# Side-chain choices at a nanobody interface with a WGR domain-containing protein

The target was a WGR domain-containing protein from Burkholderiales, possibly a single domain of it: MNITSANALSVGKYLLSPLIKLTESGQYAASVSVRSGRGSGTHDRIFRFTPFFATREEATLYALTQGRSFVRQAT

The starting binder was a nanobody of 117 residues: EVQLVESGGGLVQPGRSLTLSCAASGFTISQYYNGWYRQAPGKQRELVAAIKEDFTHYADSVKGRFTISRDNAKNSIYLQMNSLRPEDTALYYCAAIDFTQRNKSYWGQGTQVTVSS

Folding the sequences together gives this model.
């Protein structure tokens, strides 16, 4: 079962969006955007991860798992 | 002492089902990214299904037919394979992966699944 159709994940008041980049080496780098807020003020924090991944799917899974762990620790 | 052991492979007819099991010993499987990979002759190994906490991912070719699950009490992961097709024929590997330190990842020796009339 897929986690999301758009790969974004809502955790409480946060929206986690994986940011996956194909590097020059052919591997994938992963970051996660953590967005919060509403109305006139939304805040977006980006966390970059150090591992590289052979597939976009592995990078996405890692980004979402790490991002969720971070926001749960913050709450 | 540290190992992953797959079981449940075999020869089955198209349209039938199999359940693969993977038991870990010597380490806690849930601390890793867990996955099932497969490799058919002459092809590269491909990810079939992965699980970490409550996140799951499936290759497009198996979505709706295969289900990965984990039983932490038994330190095991499973792959339920329904509606099997000849193109699912492959050697299936269980893996526990540490993406930050890949030499600490564990792989099983594989269990053969053959789908043939």
């Amino acid at each position: 079962m897929n986690i999301t159709s758009a790969n974004a994940l809502s955790v409480g008041k946060y929206l986690l969006s994986p940011l996956i980049k194909l590097t020059e080496s052919g591997q994938y780098a992963a970051s996660v955007s953590v967005r919060s807020g509403r109305g006139s003020g939304t805040h977006d924090r980006i966390f970059r991860f150090t591992p590289f991944f052979a597939t976009r799917e592995e990078a996405t899974l890692y980004a979402l798992t790490q991002g969720r762990s971070f926001v749960r620790q913050a709450t | 002492e540290v190992q992953l052991v797959e079981s449940g492979g075999g020869l089955v007819q198209p349209g039938r089902s199999l359940t693969l099991s993977c038991a870990a010993s010597g380490f806690t499987i849930s601390q890793y990214y867990n996955g099932w990979y497969r490799q058919a002759p002459g092809k590269q190994r491909e990810l079939v299904a992965a699980i970490k906490e409550d996140f799951t991912h499936y290759a497009d070719s198996v979505k709706g037919r295969f289900t990965i699950s984990r039983d932490n009490a038994k330190n095991s992961i499973y792959l339920q394979m329904n509606s099997l097709r000849p193109e699912d024929t492959a050697l299936y590997y269980c893996a526990a992966i540490d993406f930050t330190q890949r030499n600490k990842s564990y792989w099983g020796q594989g269990t053969q699944v053959t789908v043939s009339s």

The site centered on a target helix, where Leu61, Tyr62, Leu64 and Thr65 offered a packing surface between acidic Glu57 and Glu58 and basic Arg68. The binder covered it with Tyr33 from CDR1, Phe55 from CDR2 and Phe99 from CDR3, while its Glu53 and Asp54 paired with the arginine. Residues are numbered sequentially along each chain, without an antibody numbering scheme.

All structures and binding changes described here were computed rather than measured. Each round mutated the best design so far, called the incumbent.

## Round 1: Y33H/E53R

With Y33H/E53R, the binder was predicted to be on par with the incumbent. Its Tyr33 had packed against target Leu61, Tyr62 and Thr65 and hydrogen-bonded to Gln66, whereas histidine only grazed Leu61 and Thr65. Arginine at 53 lost the salt bridge to target Arg68 and found no steady partner. The binder adopted a different pose, so the tie said little about either original contact.

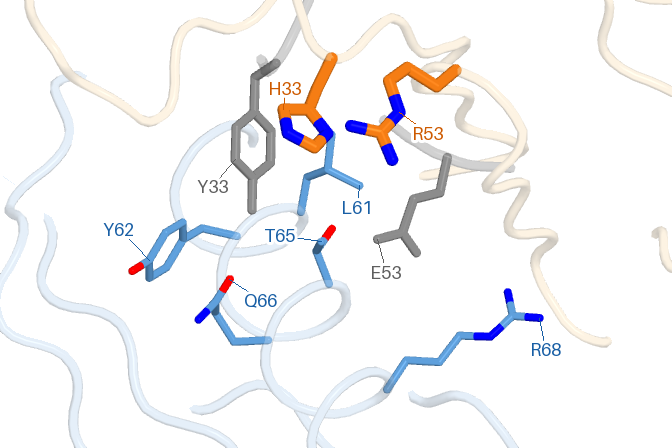
Y33H/E53R, with old side chains in gray, new ones in orange, and target Leu61, Tyr62, Thr65, Gln66 and Arg68 in blue. These views use one predicted model apiece and draw its polar contacts as dashes; the description keeps to bonds found in a majority of the models.

## Round 2: Y33K

Modelling suggested that Y33K hindered recognition of the target. The variant could not be placed reliably, leaving its contacts unknown. A charged, flexible lysine was plausibly a poor substitute for a ring lying against target Leu61 and Tyr62.

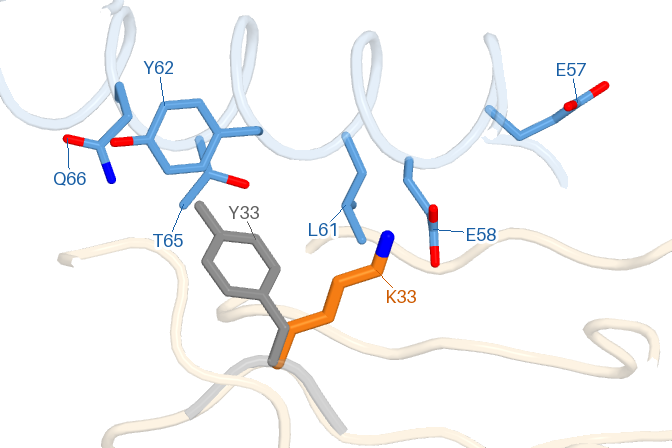
Y33K laid onto the earlier design's pose, near target Leu61, Tyr62, Thr65 and Gln66.

## Round 3: Y33I

Applied to the incumbent, Y33I was computed to be binding-neutral. Of the tyrosine's target partners, isoleucine kept only Thr65. The pose shifted, bringing binder Leu47, His57 and Phe99 onto target Leu61, which may have offset the packing lost elsewhere on Glu57, Glu58 and Thr65.

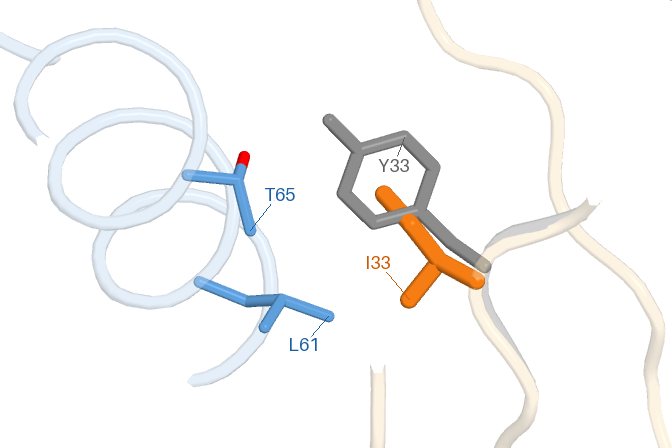
Y33I beside target Leu61 and Thr65, with the old binder laid onto the new pose.

## Round 4: Y33V

The Y33V variant showed essentially unchanged predicted binding. Valine rested on target Leu61 alone, and another shift drew binder Leu47 and His57 against the same leucine. Smaller nonpolar residues thus seemed tolerable at 33 when the binder could resettle.

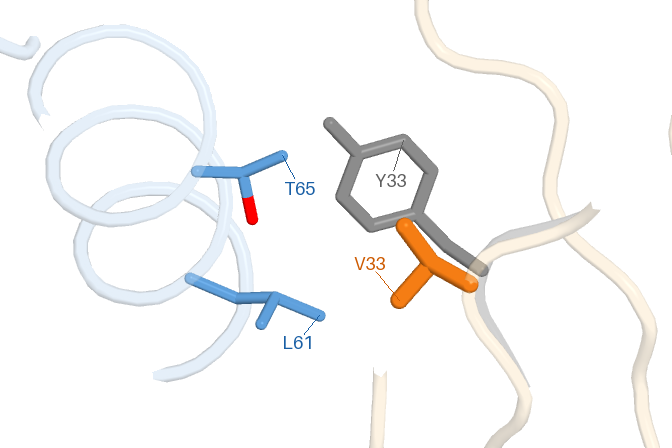
Y33V beside target Leu61 and Thr65, with the old binder superposed on the new pose.

## Round 5: T56S

T56S left the binder level with the incumbent in the prediction. This CDR2 threonine had no steady target contact, and serine merely brushed target Leu61, against which binder His57 now also packed. The starting design remained the incumbent.

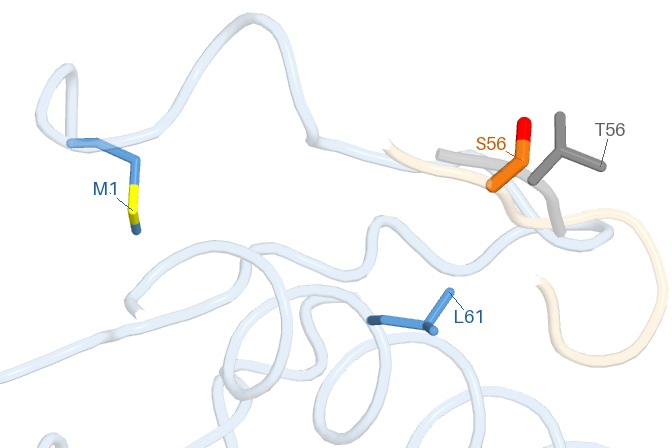
T56S with target Met1 and Leu61.

## Round 6: F55L/Y58R

The model suggested that F55L/Y58R greatly enhanced recognition, and both CDR2 mutations were carried forward. Phe55 had lain against target Leu9, Leu61, Leu64, Thr65 and Arg68, and the smaller leucine retained Leu9, Leu64 and Arg68. Tyr58 had lacked a steady partner, while arginine just reached target Glu57. Binder His57 gained packing on target Thr60, and binder Asp60 came near the like-charged Glu57.

Leucine may have seated the loop better, and arginine may have complemented the acidic end of the helix. Neither was tested alone, so the credit belonged to the pair.

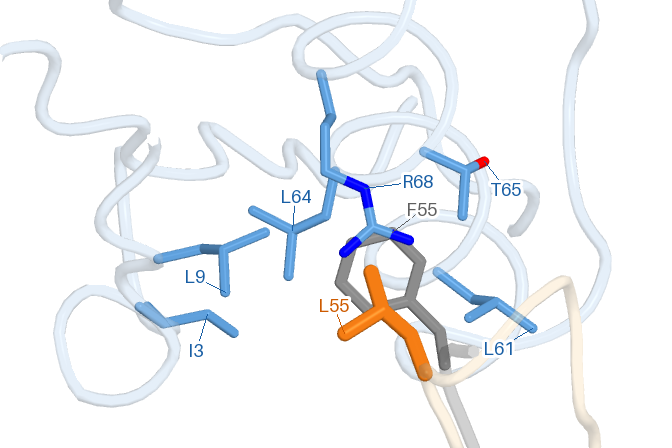
F55L among target Ile3, Leu9, Leu61, Leu64, Thr65 and Arg68.

## Round 7: T100V

Applied to the new incumbent, T100V was predicted to favor binding and was kept. Both residues at this CDR3 position made only glancing contact with target Pro51 and Tyr62, so the contacts did not explain the gain. Exchanging a hydroxyl for a methyl group may have suited these largely nonpolar neighbors.

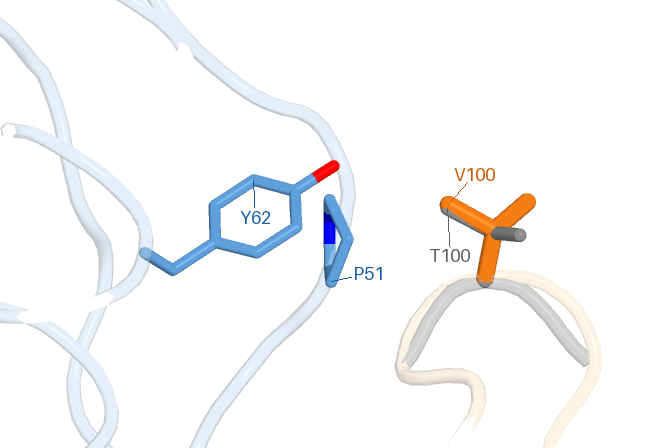
T100V beside target Pro51 and Tyr62.

## Round 8: E53K

The E53K variant showed sharply reduced binding in the model. The salt bridge from CDR2 to target Arg68 gave way to a faint contact between two positive side chains, and new packing by binder Leu47 and Leu55 did not compensate. Charge reversal was the likely cause. Arginine had been tolerated here in round 1, but alongside another mutation and in a different pose.

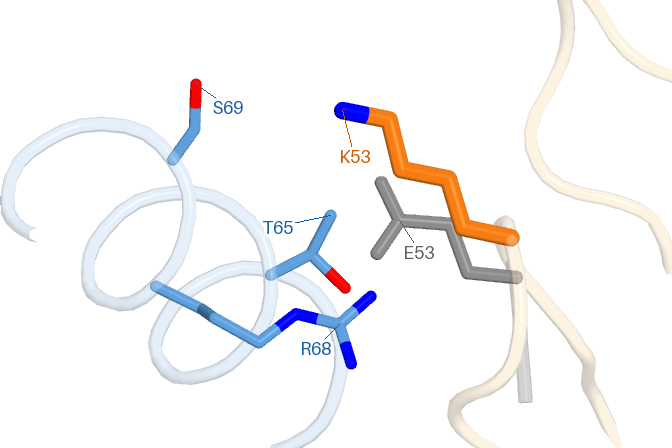
E53K with target Thr65, Arg68 and Ser69.

## Round 9: D54N

A binder carrying D54N was expected to match the incumbent, and the mutation was not retained. The CDR2 aspartate's salt bridge to target Arg68 became a hydrogen bond, and binder Tyr33 gained a hydrogen bond to target Thr65. A neutral group of similar size could apparently stand in for the charge.

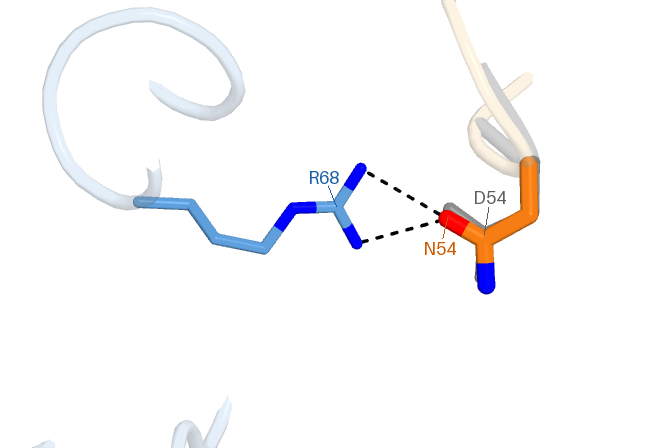
D54N beside target Arg68.

## Round 10: D54E

Modelling indicated that D54E severely hindered recognition. Glutamate kept the salt bridge to target Arg68 and added one to Arg72, so the contacts did not account for the loss. Given the tolerance for asparagine, length may have mattered more than charge at 54, with the extra methylene fitting the loop poorly.

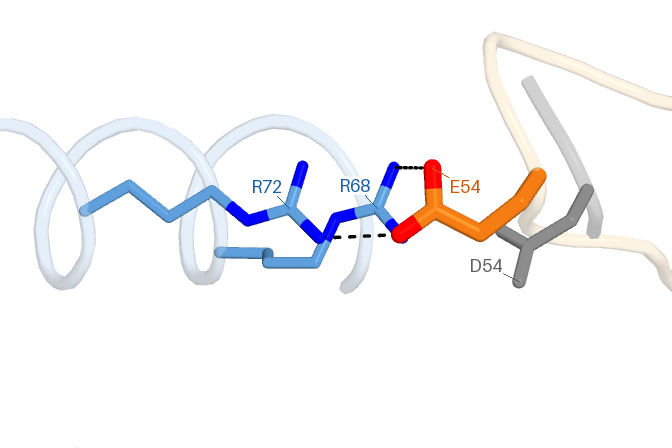
D54E with target Arg68 and Arg72.

## Round 11: F99D

Introduced into the incumbent, F99D strongly disfavored predicted binding. The CDR3 phenylalanine had packed against target Pro51, Phe53, Glu58 and Tyr62, and no dependable pose emerged without it. Aspartate presumably removed a broad nonpolar contact while bringing negative charge toward Glu58.

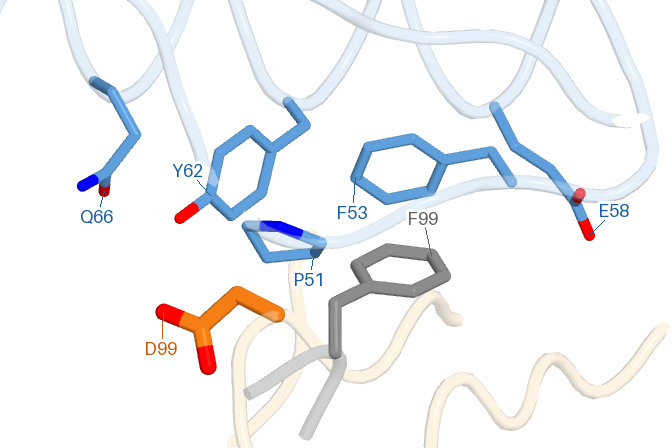
F99D with target Pro51, Phe53, Glu58, Tyr62 and Gln66.

## Round 12: Y33D/A50S

The Y33D/A50S variant showed much weaker computed binding. Binder Tyr33 had covered the middle of the target helix and Ala50, in CDR2, had lightly touched its Leu61, but the variant's placement was uncertain. Burying aspartate there would probably be costly, although its effect could not be separated from the serine's.

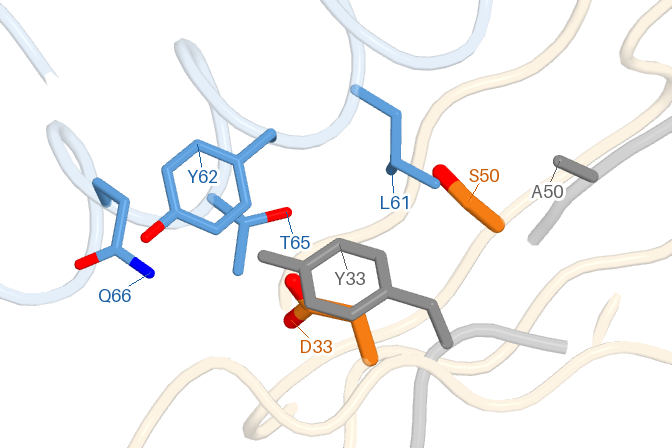
Y33D/A50S with target Leu61, Tyr62, Thr65 and Gln66.

## Round 13: H57N

H57N gave a better predicted binder, which became the incumbent. The CDR2 histidine had rested on target Glu57, Thr60 and Leu61. Asparagine stayed against Glu57 and hydrogen-bonded to its backbone. Binder Asp54 and Thr56 also gained backbone-to-backbone hydrogen bonds with target Met1, and binder Leu55 packed against that methionine, while Lys52 left target Leu61. The compact amide may have let the loop settle against the target's N-terminus.

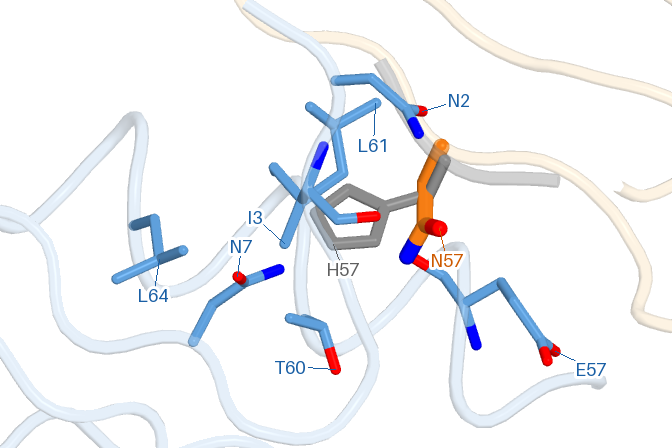
H57N with target Asn2, Ile3, Glu57, Thr60, Leu61 and Leu64.

## Round 14: Y33P

The model suggested that Y33P greatly impaired recognition. Proline still met target Leu61 and Thr65, but in a different pose and without the contacts to Tyr62 and Gln66. Since isoleucine and valine had lost those same partners harmlessly in the starting design, proline's constraint on the backbone may have contributed.

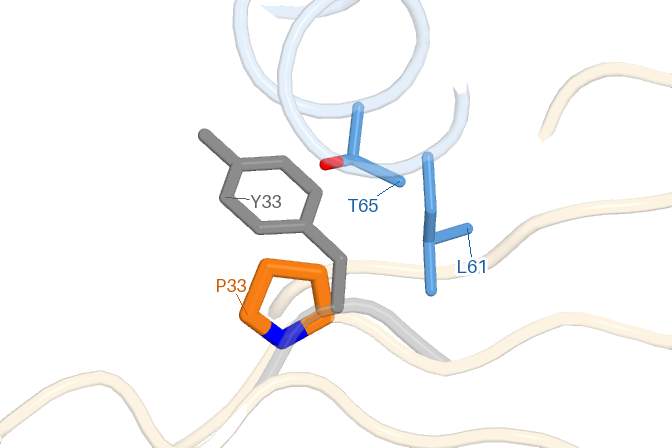
Y33P near target Leu61 and Thr65, with the old binder laid onto the new pose.

## Round 15: A50I

Applied to the incumbent, A50I was neutral for predicted binding and was not kept. Isoleucine packed against target Leu61, which alanine had only skimmed, but binder Tyr33 lost its own packing there while gaining a hydrogen bond to Thr65. Binder Leu55 traded target Leu64 for Thr65. The added bulk appeared simply to redistribute contacts.

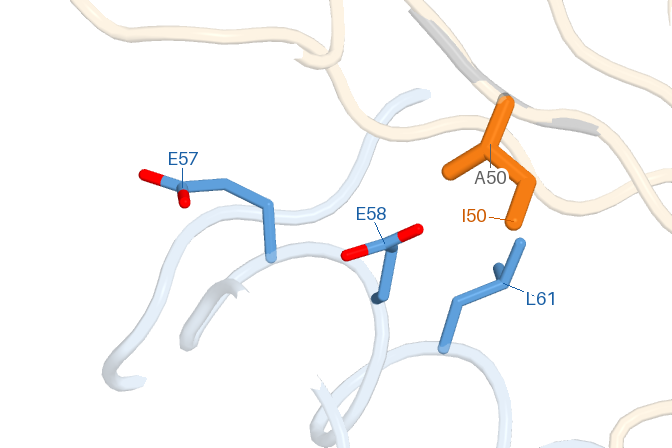
A50I with target Glu57, Glu58 and Leu61.

## Round 16: Y33T/L55N

The Y33T/L55N variant showed greatly reduced predicted binding. In a changed pose, threonine kept only target Leu61 and Thr65. Binder Leu55 had nestled among target Met1, Ile3, Leu9, Leu64 and Arg68, whereas asparagine held no steady contact. A polar amide probably suited that mostly hydrophobic patch badly, but neither mutation was isolated.

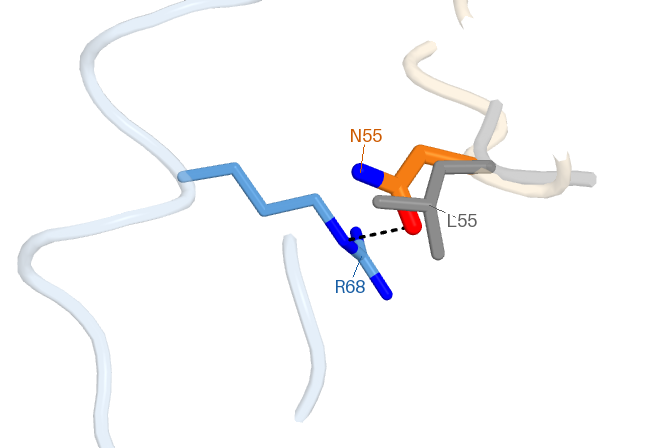
L55N with target Arg68, the old binder superposed on the new pose.

## The resulting design and the target's preferences

The best design arose in round 13, carried F55L/H57N/Y58R/T100V, and was predicted to bind far better than the start, with a confidently modelled interface.

Its sequence was: EVQLVESGGGLVQPGRSLTLSCAASGFTISQYYNGWYRQAPGKQRELVAAIKEDLTNRADSVKGRFTISRDNAKNSIYLQMNSLRPEDTALYYCAAIDFVQRNKSYWGQGTQVTVSS

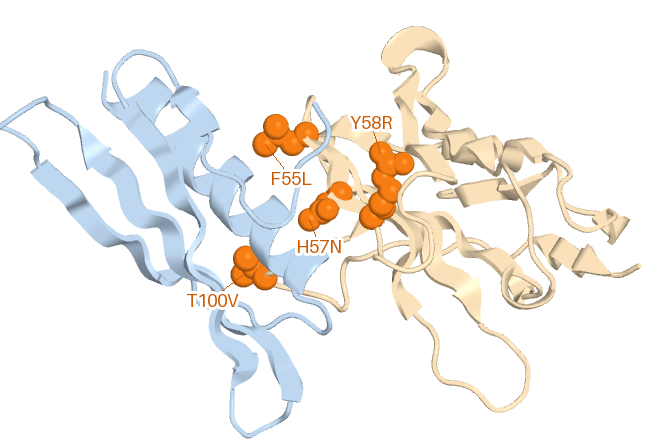
The whole final complex, with the target in pale blue, the binder in pale orange and side chains differing from the start as orange spheres.

The predictions favored three packing anchors on the binder: Tyr33 across the target helix, Leu55 in the patch around target Leu9 and Leu64, and Phe99 against target Pro51, Phe53 and Tyr62. Isoleucine and valine were tolerated at 33 in the starting design, and leucine's advantage at 55 was seen only together with Arg58. At the edge, valine was preferred to threonine at 100.

Around these anchors, the favored binder offered Glu53 and a short aspartate or asparagine at 54 to target Arg68. Its Asn57 bonded to the backbone of target Glu57, its framework Tyr37 to target Glu58, and its CDR2 backbone to the target's N-terminus. The predictions argued against charge or proline at 33, lysine at 53, glutamate at 54, aspartate at 99 and, less certainly, a polar residue at 55.